The target is a CRM domain-containing protein from Bacillota.

Target sequence: MLNSKQRTILKAKASVLDPVFQIGKNGITDTVLEEIDNALRARELIKVKVLKNCDYTARDIIGAVAEEVGAEPVQAIGNMIVLYRVSDKTGIKHVL

Starting minibinder sequence: HNEEEGARRRRYARKRRLLFVQTLVIFISLVRQHREGAITYAELVRAVDEAEAAFLEKAREEPGGQEIVRALARRQRAEIAQ

All structures and binding outcomes described here are computational predictions, and none has been measured.

When I26H is introduced into the starting binder, predicted affinity for the target rises sharply. Ile26, in binder helix 1, lies against Tyr56 in a target loop. Histidine keeps this packing and adds a hydrogen bond to the tyrosine, which isoleucine's hydrocarbon side chain cannot form. Elsewhere, binder Arg17 gains contact with target Leu33 and binder Phe20 with target Glu67 and Glu68, while binder Val25 loses target Ile28. The gain may reflect both the new bond and these adjustments. This candidate becomes the reference, the design on which further replacements are made and judged.

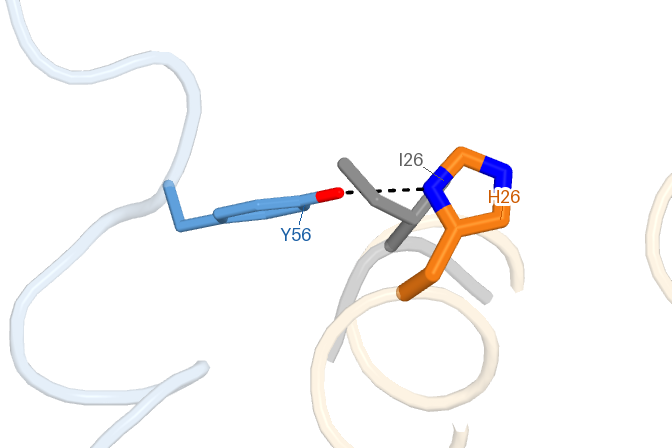
I26H beside target Tyr56, with the old side chain in gray, the new one in orange and the target residue in blue. These views use one predicted model apiece and draw its polar contacts as dashes; the text follows the consensus of the predictions, so the two can differ.

With R17F in place, the target is predicted to be engaged far worse than by the reference. Arg17, in binder helix 1, rests against target Leu33 and Glu68, whereas the phenylalanine candidate has no reliable placement on the target. A rigid aromatic ring may be a poor substitute for a flexible, polar-tipped chain beside an acidic residue.

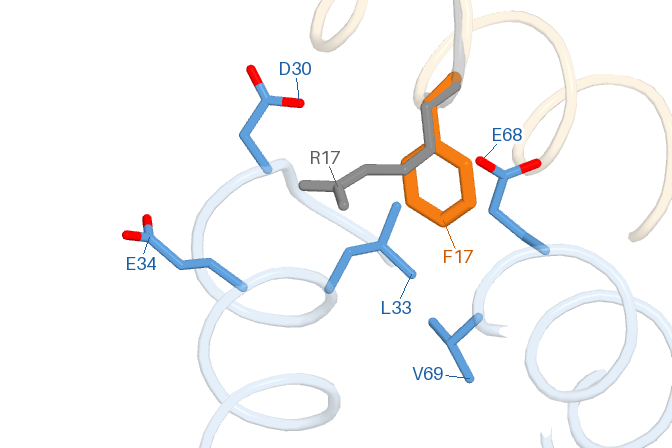
R17F laid onto the reference pose, with target Asp30, Leu33, Glu34, Glu68 and Val69.

For R17L, computed affinity is much worse than that of the reference. Leucine could in principle suit target Leu33, but no dependable bound arrangement emerges. Hydrophobicity alone appears unable to replace the reach and polarity that binder Arg17 brings to target Leu33 and Glu68.

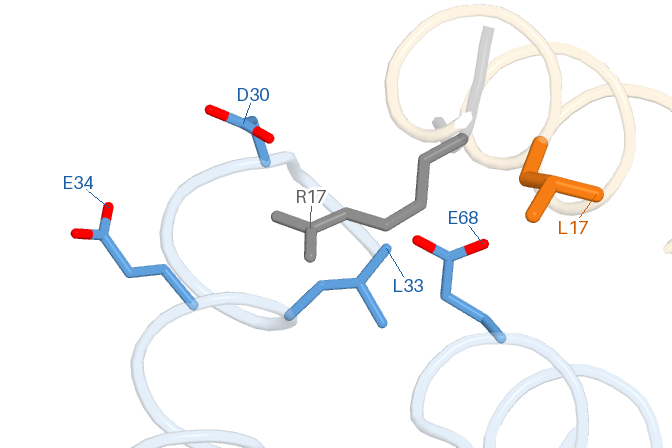
R17L with target Asp30, Leu33, Glu34 and Glu68.

Carrying V25L, the binder forms a predicted interaction that is far weaker than that of the reference. Val25, in binder helix 1, sits against target Tyr56, Asp60 and Ile61. Leucine retains these neighbors and adds target Ala64. Binder Leu24 also gains target Glu67 and binder Ile28 gains target Ala64, but binder His26 no longer packs against target Tyr56. The longer side chain may shift the helix enough to disturb that pairing, a cost the additional contacts do not seem to repay.

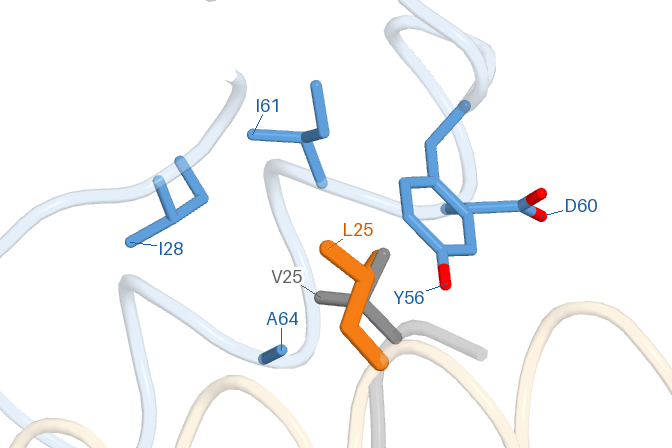
V25L among target Ile28, Tyr56, Asp60, Ile61 and Ala64.

The replacement V25A makes the modelled binding far worse. Alanine lacks the branches with which binder Val25 meets target Tyr56, Asp60 and Ile61, and the candidate cannot be positioned with confidence. Taken with the leucine result, this suggests a site sensitive to both the size and the shape of its occupant.

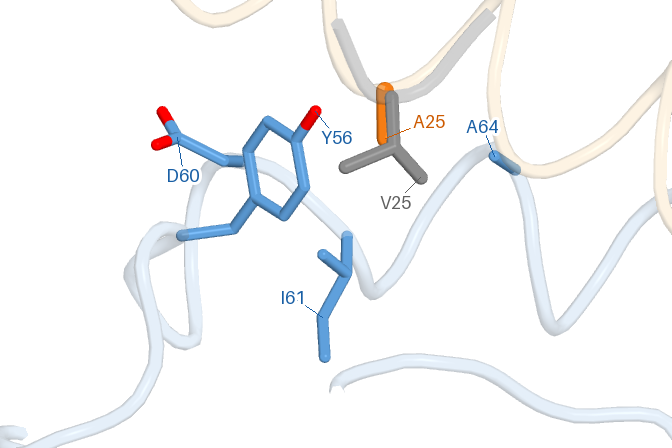
V25A with target Tyr56, Asp60, Ile61 and Ala64.

If R17I is made, the binder is expected to bind far worse than the reference. The packing of binder Arg17 against target Leu33 and Glu68 gives way to an uncertain complex. Aromatic and aliphatic replacements thus fare alike, possibly because they put a purely nonpolar group near the target's carboxylates.

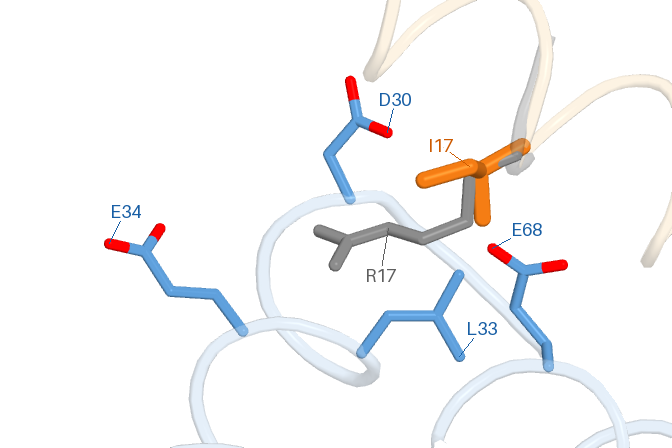
R17I laid onto the reference pose, with target Asp30, Leu33, Glu34 and Glu68.

When R17D is introduced, predicted affinity falls. Binder Asp17 still touches target Glu68, but it loses target Leu33 and brings like charges together. Binder Phe20 also loses target Glu68, and binder Val21 loses target Leu33. Repulsion and reduced packing plausibly account for the decline. The penalty is nevertheless smaller than for the hydrophobic replacements, which suggests that polarity has some value here even without a positive charge. Arg17 is retained.

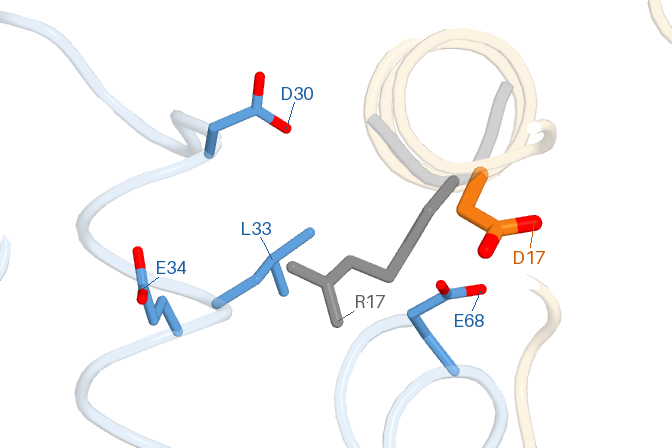
R17D with target Asp30, Leu33, Glu34 and Glu68.

With Q22M in place, modelled engagement of the target is worse than for the reference. Gln22, in binder helix 1, forms a hydrogen bond to the backbone of target Ile28, a loop residue. Methionine has a similar length but no amide, and it only grazes target Ile28 and Tyr56. Packing is also lost between binder Leu18 and target Asp30, and between binder His26 and target Tyr56. The backbone bond may therefore help to hold the neighboring helical turns in position.

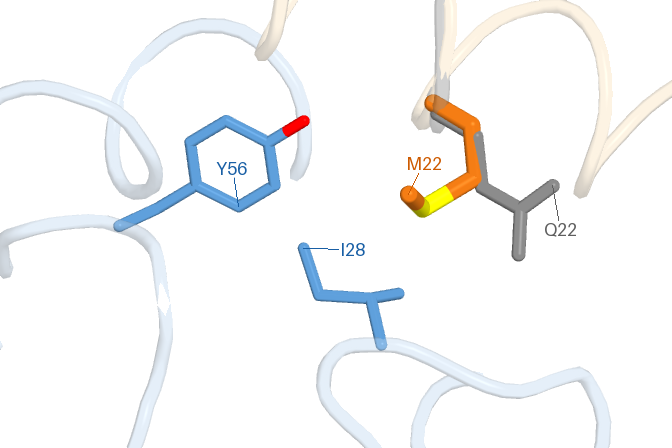
Q22M with target Ile28 and Tyr56.

For A53E, computed affinity is approximately maintained. Position 53 lies in binder helix 2, and neither alanine nor glutamate makes persistent contact with the target, consistent with the added charge having little effect. The replacement is not carried forward.

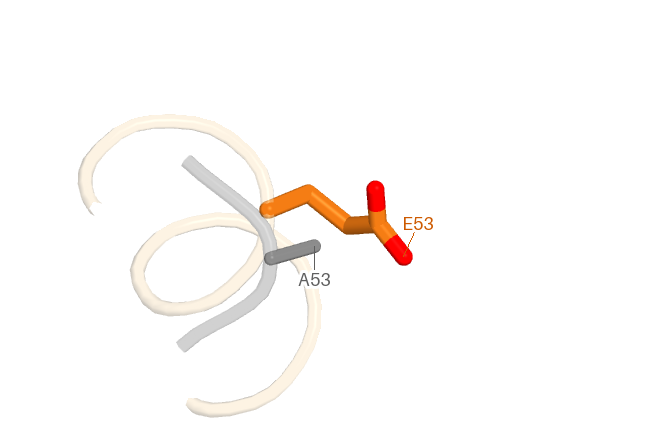
A53E, with no target residue near enough to be drawn.

Carrying L18Y, the binder is predicted to interact far more weakly than the reference does. Leu18, in binder helix 1, lies across target Ile28, Thr29 and Asp30, where a loop enters a helix. The tyrosine candidate yields no well-defined complex. Its larger, rigid ring may not fit the space that leucine occupies.

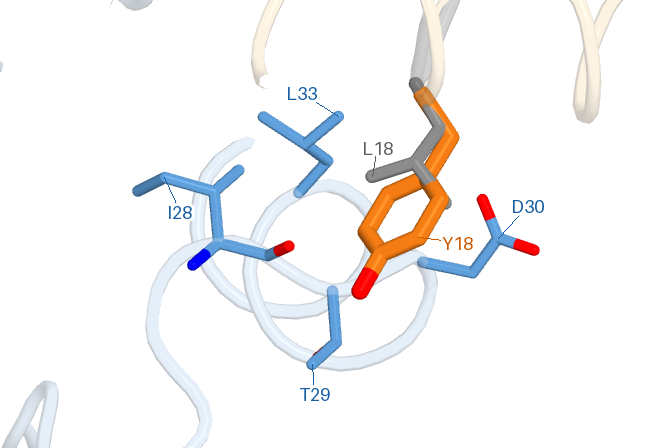
L18Y laid onto the reference pose, with target Ile28, Thr29, Asp30 and Leu33.

The replacement Q22Y makes predicted binding much poorer. The hydrogen bond from binder Gln22 to the backbone of target Ile28 disappears, and the binder adopts a different pose, with its Tyr22 against target Gly63 and Ala64. As with methionine, the result suggests that the glutamine amide helps to locate the helix on the target.

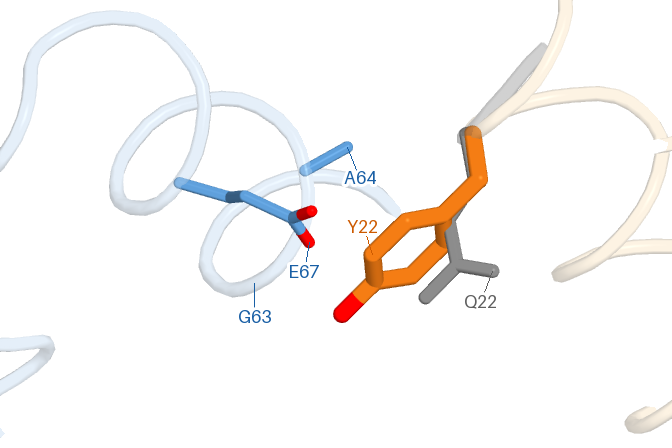
Q22Y with the reference binder laid onto the new pose, beside target Gly63, Ala64 and Glu67.

If R32Y is made, binding is expected to be far worse than for the reference. Arg32, in binder helix 1, lies against target Asp60 and forms a salt bridge with it. With tyrosine, the position of the binder becomes uncertain. Loss of the charge pair is a likely cause, although the change in shape may also contribute.

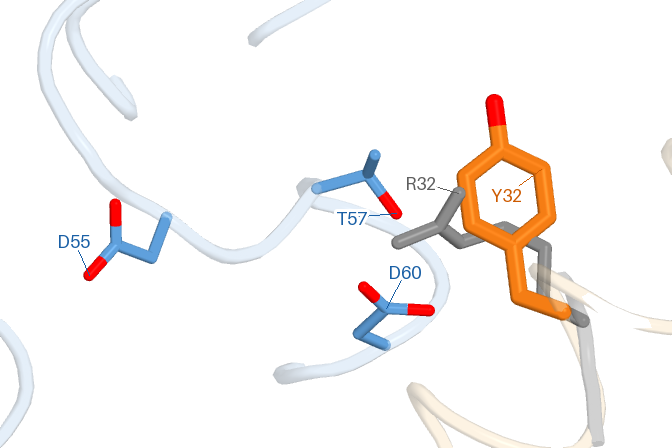
R32Y laid onto the reference pose, with target Asp55, Thr57 and Asp60.

When L18Q is introduced, predicted affinity falls steeply. Where binder Leu18 covers target Ile28, Thr29 and Asp30, glutamine supports no trustworthy binding mode. Since a flexible polar chain and a bulky phenol both fare badly, this patch appears to prefer a nonpolar side chain of moderate size.

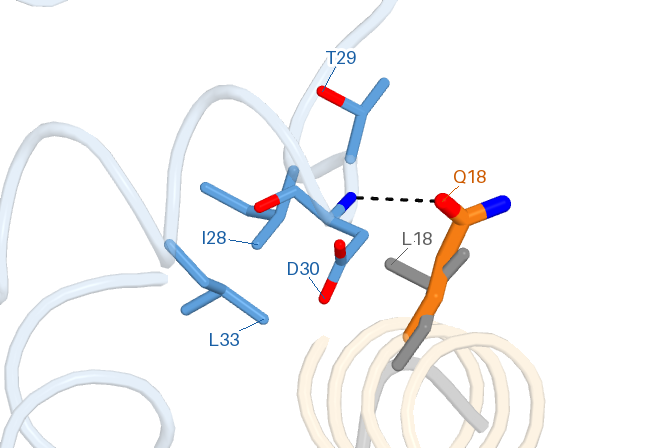
L18Q with target Ile28, Thr29, Asp30 and Leu33.

With V25I in place, the target is predicted to be engaged about as well as by the reference. Isoleucine keeps valine's contacts with target Tyr56, Asp60 and Ile61 and adds target Ile28 and Ala64, while binder Val21 loses target Leu33. Like valine, isoleucine branches at the beta carbon, which may explain why it is tolerated when leucine and alanine are not. The extra bulk brings no clear benefit, and Val25 stays.

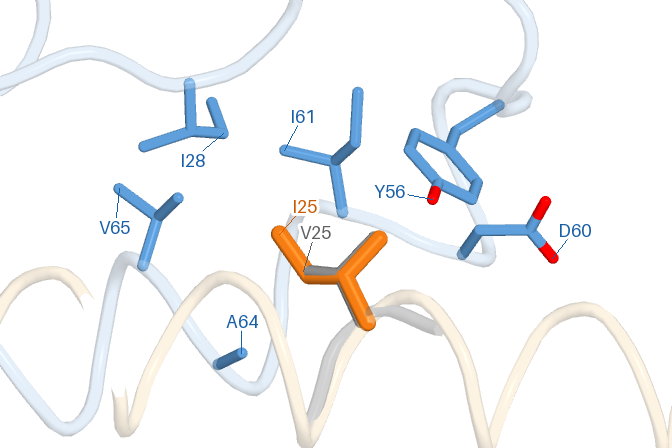
V25I among target Ile28, Tyr56, Asp60, Ile61, Ala64 and Val65.

For A59G, computed affinity is improved over the reference. Position 59 is in binder helix 2, and it has no sustained contact with the target before or after the replacement, so the contacts do not explain the gain. This candidate, carrying I26H and A59G, becomes the reference.

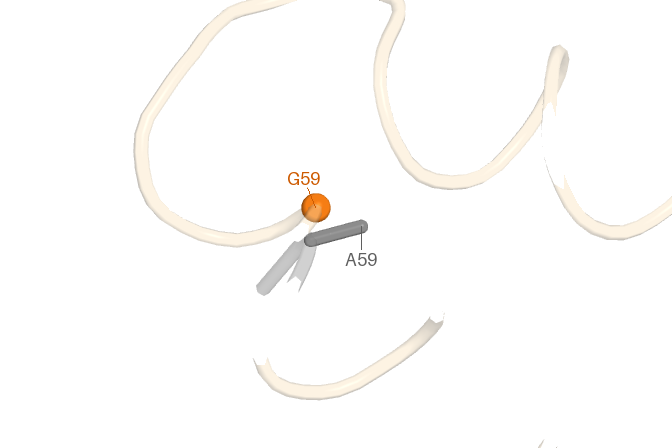
A59G, with no target residue near enough to be drawn.

Carrying I28T, the binder forms a predicted interaction that is stronger than that of the new reference. Ile28, in binder helix 1, rests against target Asp60, and threonine preserves this contact. A smaller, more polar side chain may be a better neighbor for the carboxylate, but no new hydrogen bond is seen and the contacts leave the cause open. The replacement is kept.

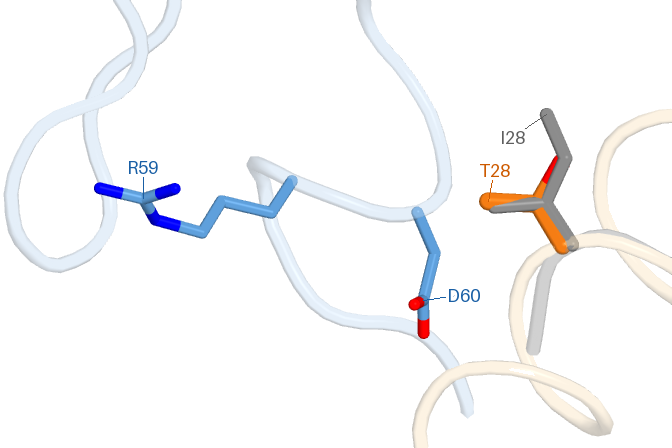
I28T in the binder, beside target Arg59 and Asp60.

The best design overall combines I26H, I28T and A59G. It is predicted to bind far better than the starting binder, and its interface is modelled with confidence.

Final sequence: HNEEEGARRRRYARKRRLLFVQTLVHFTSLVRQHREGAITYAELVRAVDEAEAAFLEKGREEPGGQEIVRALARRQRAEIAQ

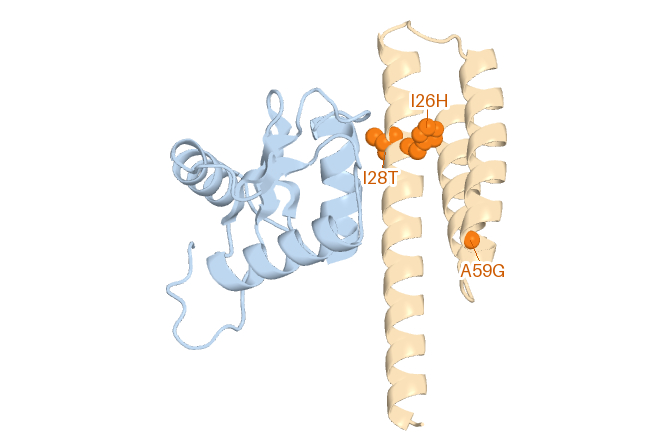
The whole final complex, with the target in pale blue, the binder in pale orange and the replacements I26H, I28T and A59G as orange spheres.

The predictions favor a binder that presents helix 1 to this target, with nonpolar packing supported by well-placed polar groups. Binder Leu18 covers target Ile28 and Thr29, and binder Val25 meets target Tyr56, Asp60 and Ile61. Position 18 appears to need a medium-sized aliphatic side chain, and position 25 a beta-branched one, either valine or isoleucine. Binder Phe20, Val21 and Leu24 extend the packing toward target Ala64, Glu67 and Glu68, and Arg75 in binder helix 3 forms a salt bridge with target Glu67, although these positions are untested.

Among the polar contacts, the predictions favor glutamine at binder position 22 for the backbone of target Ile28, histidine at 26 for target Tyr56, and threonine over isoleucine at 28 beside target Asp60. Arginine is preferred toward both ends of the binding face, at 17 against target Leu33 and Glu68 and at 32 for the salt bridge with target Asp60. Glycine at binder position 59 is favored for reasons that remain unclear. The predictions argue against hydrophobic or acidic residues at 17, bulky or polar ones at 18, loss of the amide at 22, alanine or leucine at 25, and tyrosine at 32.